# A helical minibinder against a bacterial DUF86 protein

The starting design is a 72-residue minibinder that lays its second and third helices across a mostly helical face of the target, a bacterial DUF86 domain-containing protein. The structures and binding outcomes described here all come from computation, not from measurement.

Target sequence: MPPEFSGVERRLEKLRSCLSDLEALKEKTQKELVEDSNLRAIVERNLELACQCCIDIANRIISVEDIEKPTDYYSAIIKLGESNIIPLDFAKSFASVAGLRNILVHGYLEIDWGEIYQWLQRLDDFHKFVDHIQKYLANK

Starting binder sequence: SLKEKAEELLEIDDEPHEVIVAVQDILQEKVAESEGKEMNKAWEAYWEVSDLFFEDDKGIEKGLKILSEALN

The two are predicted to dock like this:
């Protein structure tokens, strides 16, 4: 693996750690999570960090591989699909992680926890992203 | 403007994480708006700020310095 990607591997490790913590909480109901301020904060923080890791990994690969610059975080994920780094149909589905990140960053007044809870039930998508990036790095 | 957004961050009194996140957002916008040497500076700054995500509480002054250099 080229040394310019060592920081990507570190973010994959962090992402796995966030997902492990979130897996422990996905069996709780939305009400249980929202009504316990500590559990709510853990879910929100780990999902935000997971989203940011995915986006930062995408942006790093785009910059290092000299892929056409994205216009926003959503398009950064799409660009990975268009470049065949992750499957394009997966990229189109997963790119909404940029919207989740925006909800978590800007949602401190009235967060739509329905969407957060749906993403907590979709942790497999984050695991798929990790697997695709890991395979990509193994072939560099 | 990106400069106005950066100046607002200097007035935030508190949350290191929020400042770093906002700095990354400004740098992403700078990448989208620029080409060549300016774009590459913004990419390099973006990655440096992203690394501050893993370096505890030391990041605010460094993040703001990185932003200022990338915008100038």
């Amino acid at each position: 693996m080229p040394p310019e990607f060592s920081g990507v591997e570190r973010r994959l490790e962090k992402l796995r750690s966030c997902l492990s913590d979130l897996e422990a909480l996905k069996e709780k109901t939305q009400k249980e999570l929202v009504e316990d301020s500590n559990l709510r904060a853990i879910v929100e923080r780990n999902l935000e960090l997971a989203c940011q890791c995915c986006i930062d990994i995408a942006n790093r690969i785009i910059s290092v591989e000299d892929i056409e610059k994205p216009t926003d975080y959503y398009s950064a994920i799409i660009k990975l699909g268009e470049s065949n780094i992750i499957p394009l149909d997966f990229a189109k589905s997963f790119a909404s992680v940029a919207g989740l990140r925006n909800i978590l960053v800007h949602g401190y007044l009235e967060i739509d926890w329905g969407e957060i809870y749906q993403w907590l039930q979709r942790l497999d998508d984050f695991h798929k992203f990790v697997d695709h990036i890991q395979k990509y790095l193994a072939n560099k | 403007s990106l400069k106005e957004k950066a100046e607002e961050l200097l007035e935030i009194d508190d949350e290191p994480h929020e400042v770093i996140v906002a700095v990354q957002d400004i740098l992403q916008e700078k990448v989208a708006e620029s080409e060549g040497k300016e774009m590459n500076k913004a990419w390099e700054a973006y990655w440096e700020v992203s690394d501050l995500f893993f370096e505890d509480d030391k990041g605010i002054e460094k993040g703001l310095k990185i932003l200022s250099e990338a915008l100038n």

Binder helix 2 runs from target Glu48 and Val105, past Arg101 and Tyr73, toward the target loop spanning Lys69 to Asp72. The binder turns beside Lys69, and helix 3 comes back over target Asn59, Asp56 and Arg11. Each design below is made from, and compared with, the best one so far, called the parent.

## Helix 3 and the edge at target Lys69

The first design pairs p.Trp47Phe with p.Lys58Phe. Binder Trp47, on helix 3, rests against target Gly7, Arg11 and Arg60, while loop residue Lys58 has no lasting contact. Versus the parent, the pair is predicted to bind better, and both swaps are carried forward. Phe47 settles against target Asn59, Arg60 and Ser63, binder Phe54 gains target Leu49 and Gln52, and Phe58 stays free. The smaller ring may seat the helix better, but neither swap can be credited alone.

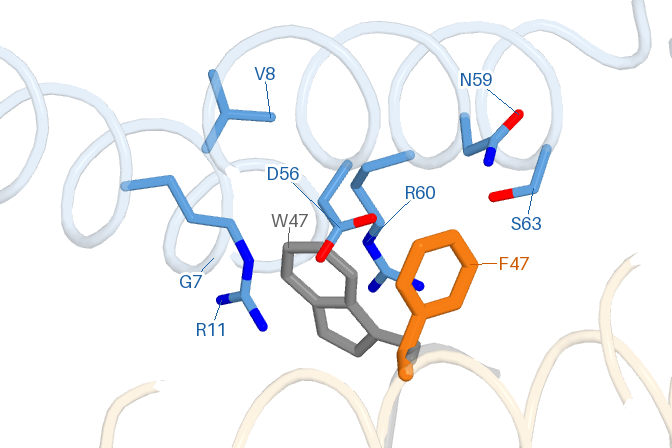
The p.Trp47Phe swap, old side chain in gray and new in orange, with target Gly7, Val8, Arg11, Asp56, Asn59, Arg60 and Ser63 in blue. Throughout, dashed lines are the polar contacts of just the one model drawn; a bond that most other predictions lack is treated as absent in the text.

The swap p.Met39Glu replaces a helix 3 methionine that leans on target Lys69. With it, the modelled association seems to hold, and the parent stays. Glu39 lies against the same lysine without forming a salt bridge, which suggests that either long side chain can supply this contact.

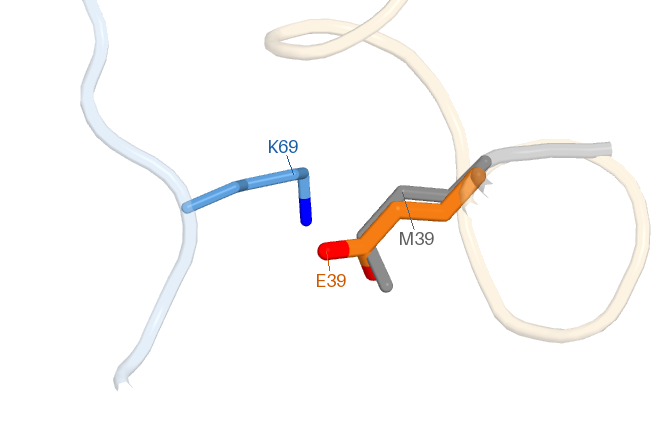
The p.Met39Glu swap beside target Lys69.

On helix 2, p.Val31Glu changes a valine that only grazes target Lys69. Swapping it in is expected to leave a far weaker binder. No reliable bound arrangement emerges, so there are no new contacts to read. Despite the lysine's complementary charge, the site may not accommodate a longer side chain.

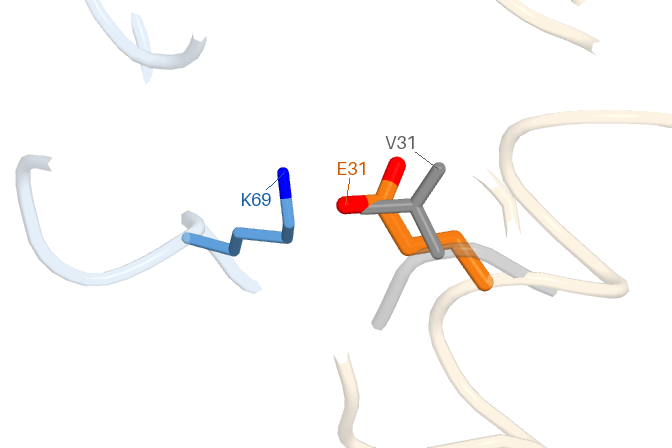
The p.Val31Glu swap with target Lys69.

## Along helix 2

The swap p.Asp25Val removes an aspartate that hydrogen-bonds to target Tyr73 and forms a salt bridge with target Arg101. The variant's predicted affinity decreases. Val25 still touches Tyr73 but can make neither polar interaction, and a new hydrogen bond from binder Gln28 to target Asn59 apparently does not compensate.

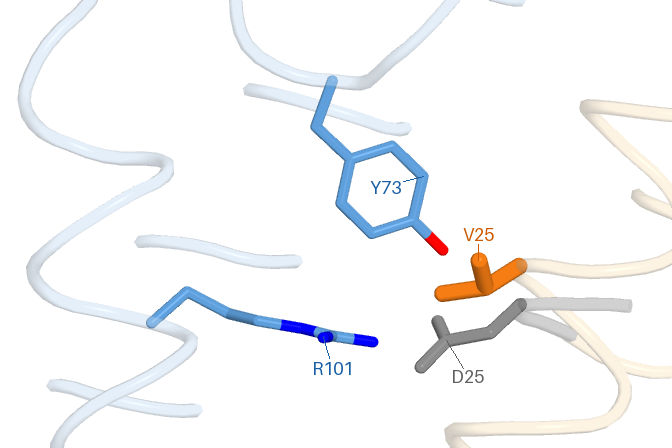
The p.Asp25Val swap with target Tyr73 and Arg101.

Further along, p.Ala32Asp alters an alanine that sits against target Thr71. Versus the parent, this design is computed to bind worse. Asp32 keeps that contact, but binder Gln28 loses target Asp72 and binder Phe47 loses target Ser63. A carboxylate with no bonding partner, close to the target's own Asp72, is probably costly here.

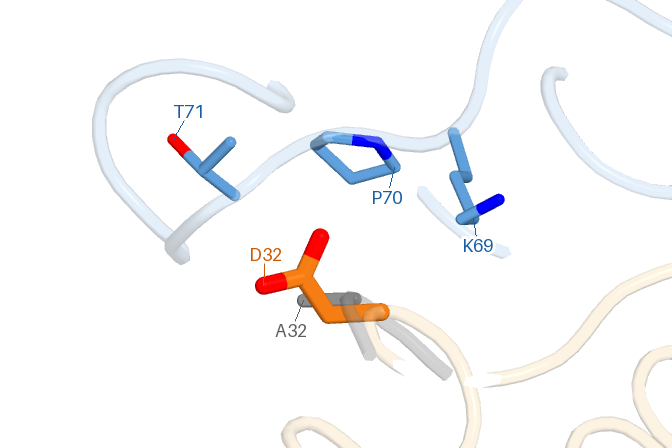
The p.Ala32Asp swap with target Lys69, Pro70 and Thr71.

The swap p.Val21Ala trims the side chain that meets target Val105. With it, the predicted association seems unchanged, and the parent keeps its valine. Ala21 still reaches Val105, so a methyl group appears sufficient for this small hydrophobic contact.

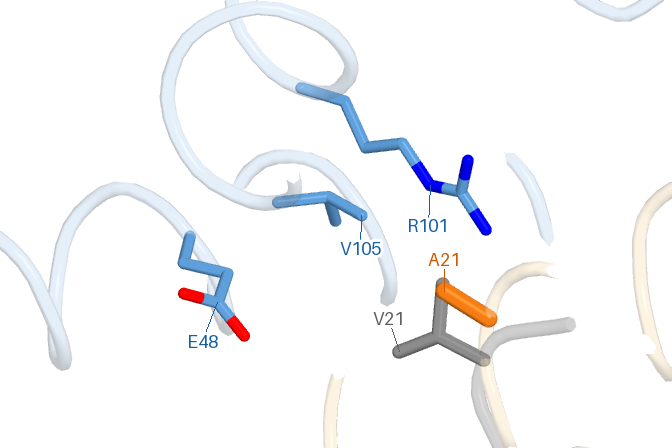
The p.Val21Ala swap with target Glu48, Arg101 and Val105.

## The polar centre around target Gln52, Asp56 and Arg101

On helix 3, p.Phe53Ser removes a ring lying against target Leu49 and Gln52. Swapping in serine is expected to leave an about equally good binder, and the parent stands. Ser53 makes no persistent contact, while binder His17 gains a hydrogen bond to target Arg45. The ring's packing seems to contribute little.

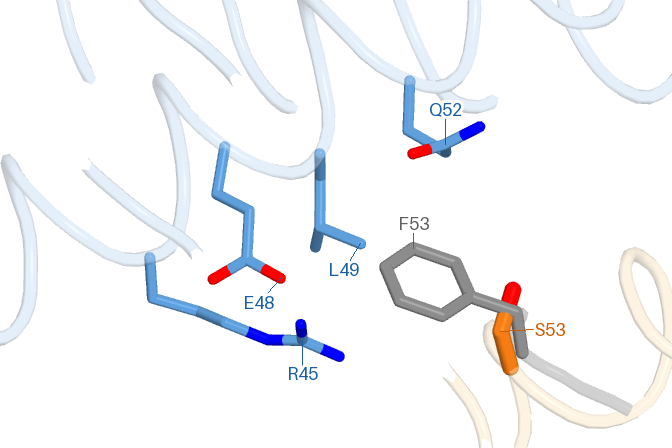
The p.Phe53Ser swap with target Arg45, Glu48, Leu49 and Gln52.

The next design combines p.Gln24Arg and p.Asp25Asn on helix 2. In the parent, Gln24 hydrogen-bonds to target Gln52 and Asp56, and Asp25 holds target Tyr73 and Arg101. The variant's computed affinity decreases. The binder shifts position, leaving Arg24 just brushing Gln52 and Asn25 without a stable partner. The lost polar bonds are a likely cause, though each swap's share is unknown.

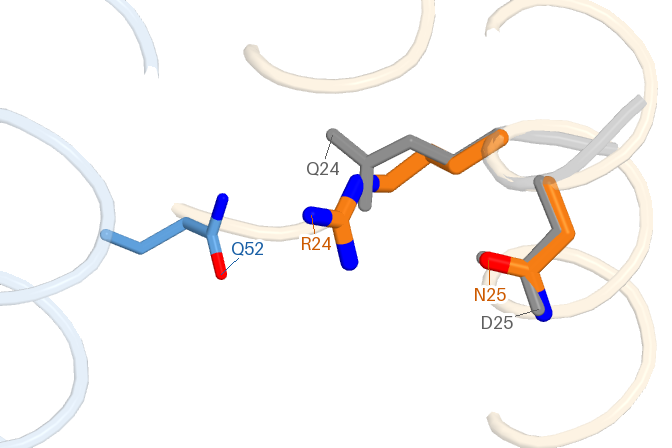
The p.Gln24Arg and p.Asp25Asn swaps near target Gln52, with the old binder overlaid on the new pose.

On helix 3, p.Met39Asp comes together with p.Ser50Pro. Binder Met39 touches target Lys69, and binder Ser50 hydrogen-bonds to target Arg11 and Asp56. Versus the parent, the pair is predicted to bind far worse. The binder cannot be placed on the target with confidence. Proline lacks serine's hydroxyl and tends to break helices, making it a plausible cause, but Asp39 may also contribute.

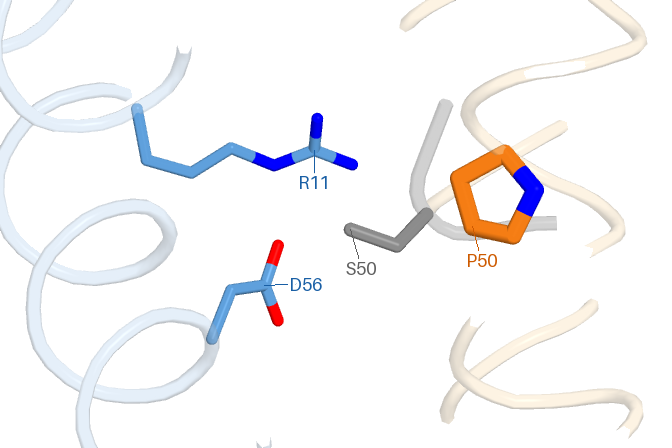
The p.Ser50Pro swap with target Arg11 and Asp56.

The swap p.Asp25Ala cuts the binder's partner for target Tyr73 and Arg101 down to a methyl group. With it, the modelled association seems to deteriorate sharply. Ala25 holds neither residue, and helix 2 also loses its His17 hydrogen bond to target Glu48 and its Val21 contact with target Val105. Asp25 probably anchors this whole stretch, and valine may cost less because it still reaches the tyrosine.

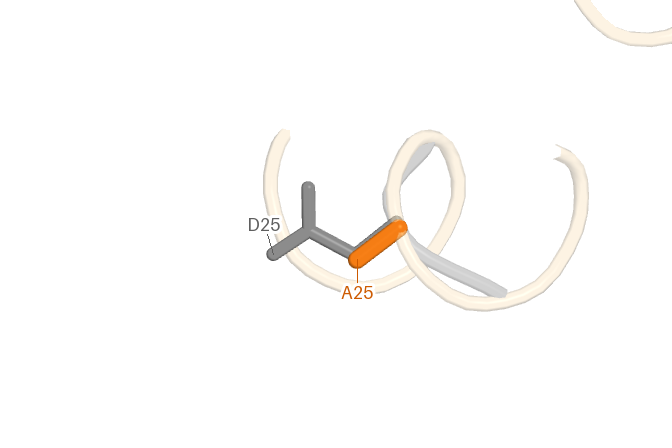
The p.Asp25Ala swap, with the old binder overlaid on the new pose and no target residue near enough to draw.

The swap p.Phe53Arg puts a long, basic side chain in place of the ring beside target Leu49 and Gln52. It is expected to leave a stronger binder, and this design becomes the parent. Arg53 forms a salt bridge with target Glu48, packs and hydrogen-bonds with Gln52, and makes a backbone hydrogen bond with target Arg45. Binder Phe58 now rests on Arg45 too. These polar partners probably reward arginine as they cannot reward phenylalanine or the short serine, enough to outweigh the nearby positive charge of target Arg101.

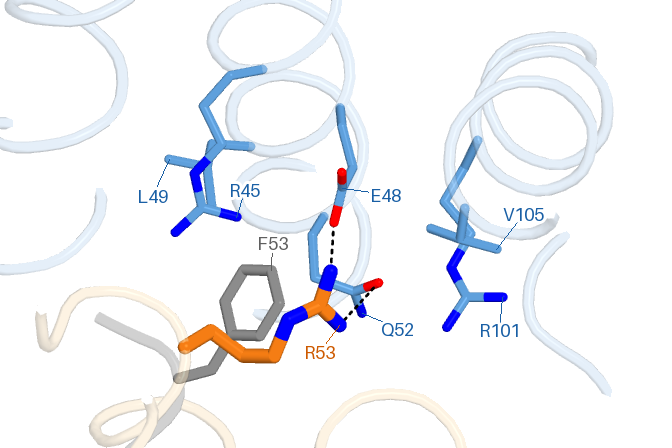
The p.Phe53Arg swap with target Arg45, Glu48, Leu49, Gln52, Arg101 and Val105.

## The surface at target Asn59 and Arg60

The swap p.Phe47Gln replaces a ring that lies on target Asn59 and Arg60, at a position with a backbone hydrogen bond to target Arg11. The variant's predicted affinity decreases steeply. Gln47 hydrogen-bonds to Arg60 and the Asn59 backbone, yet binder Val31, Ser34 and Glu35 all let go of target Lys69. Hydrogen bonds that compete with water may be a poor trade for aromatic packing.

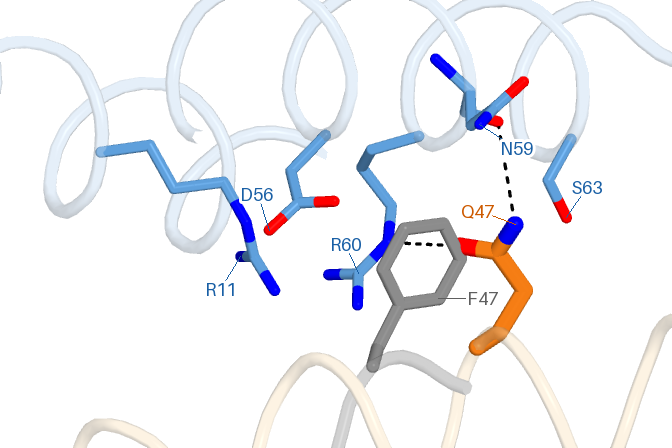
The p.Phe47Gln swap with target Arg11, Asp56, Asn59, Arg60 and Ser63.

At the same position, p.Phe47Asp exchanges the ring on target Asn59 and Arg60 for a short acid. Versus the parent, it is computed to bind far worse. Asp47 forms a salt bridge with Arg60, but the ring's packing is gone and the same Lys69 contacts disappear. This site seems to need a broad nonpolar face more than a matching charge.

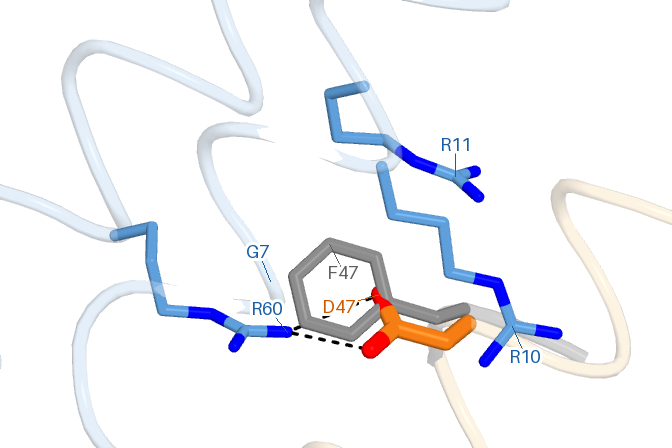
The p.Phe47Asp swap with target Gly7, Arg10, Arg11 and Arg60, the old binder overlaid on the new pose.

## The binder's loops and their flanking helices

In the loop between helices 2 and 3, p.Glu35Ser replaces a glutamate that forms a salt bridge with target Lys69. With it, the modelled association seems to hold, and the parent is retained. Ser35 hardly reaches the lysine, so this bridge alone appears dispensable and is unlikely to explain the results at binder position 47.

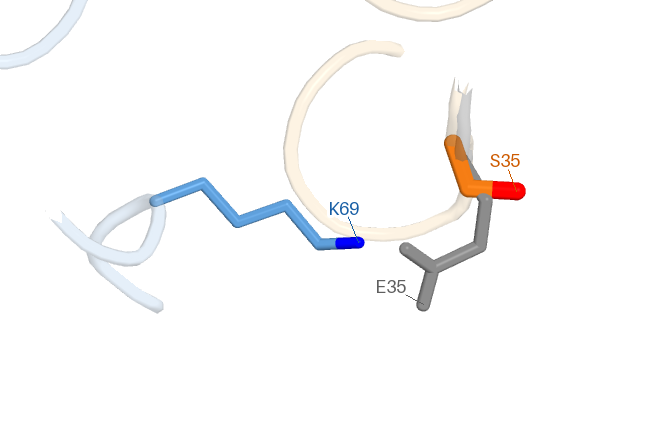
The p.Glu35Ser swap beside target Lys69.

Another design joins p.Ser50Asp and p.Phe58Gln. Binder Ser50 hydrogen-bonds to target Arg11 and Asp56, and binder Phe58 lies against target Arg45. Swapping in both is expected to leave a much weaker binder. Asp50 gains salt bridges to target Arg11 and Arg60 but presses against the like-charged Asp56, which loses its hydrogen bond from binder Gln24. Gln58 finds no lasting partner. Repulsion between the acids and loss of the ring could both matter.

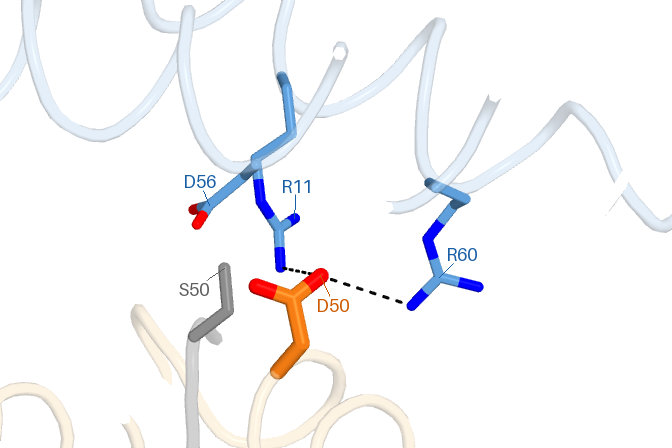
The p.Ser50Asp swap with target Arg11, Asp56 and Arg60.

The pairing of p.Asp25Lys with p.Phe58Gln reverses the charge facing target Tyr73 and Arg101 and removes the ring on target Arg45. The variant's computed affinity decreases greatly. Neither new residue engages the target, and the binder moves, giving up helix 2 contacts with target Glu48, Val105 and Asp56. Repulsion from Arg101 would fit the other results at position 25, although Gln58 cannot be excluded as a cause.

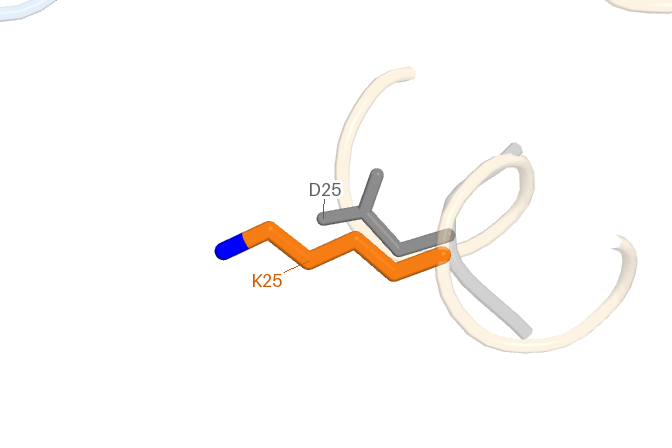
The p.Asp25Lys swap, with the old binder overlaid on the new pose and no target residue within drawing range.

The swap p.Val31Tyr enlarges a helix 2 valine that, in this parent, sits against target Lys69. Versus the parent, it is predicted to bind far worse. Tyr31 keeps that contact and adds a backbone hydrogen bond to the lysine. However, binder Gln28 loses its bond to the target Thr71 backbone, binder Glu35 its salt bridge, and binder Trp43 its contact with target Ser63. As with glutamate, a larger side chain may upset the fit of this corner.

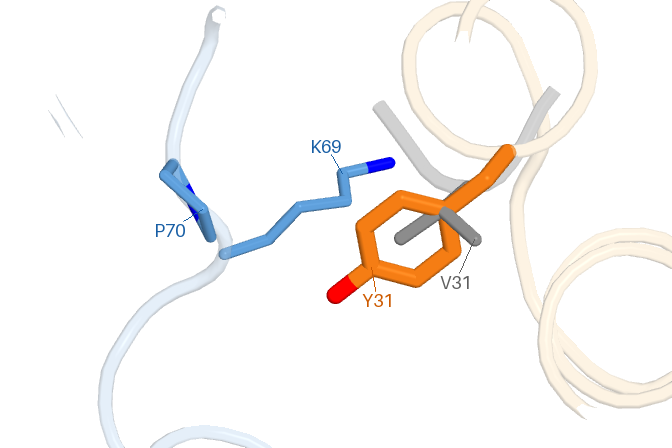
The p.Val31Tyr swap with target Lys69 and Pro70.

## The whole interface

The best design carries p.Trp47Phe, p.Phe53Arg and p.Lys58Phe. It is predicted to bind far better than the starting design, with a confidently modelled interface.

Final binder sequence: SLKEKAEELLEIDDEPHEVIVAVQDILQEKVAESEGKEMNKAWEAYFEVSDLRFEDDFGIEKGLKILSEALN

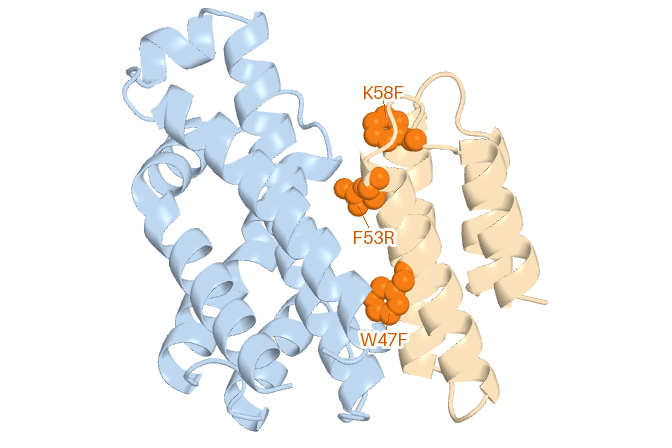
The final complex, with the target in pale blue, the binder in pale orange and the side chains that differ from the start as orange spheres.

The predictions favor a binder with aspartate at position 25 to hold target Tyr73 and Arg101, an aromatic ring at 47 to cover target Asn59 and Arg60, and arginine at 53 to reach target Glu48 and Gln52. Neutral hydrogen-bonding side chains seem to suit target Asp56, although binder Gln24 and Ser50 are only ever changed alongside another residue, as is position 58. Binder His17, Gln28, Trp43, Tyr46, Asp51 and Phe54 also line the interface but are never swapped, so their importance is inferred from contacts alone.

The edges are partly forgiving, since alanine at binder position 21, serine at 35 and glutamate at 39 each leave predicted binding about the same. The predictions nevertheless favor small nonpolar residues at 31 and 32. They argue against removing the acid at 25 or trading the ring at 47 for a polar side chain and, less directly, against proline or aspartate at 50. On this target, a new salt bridge appears to help only where it neither displaces important packing nor crowds an acid against target Asp56.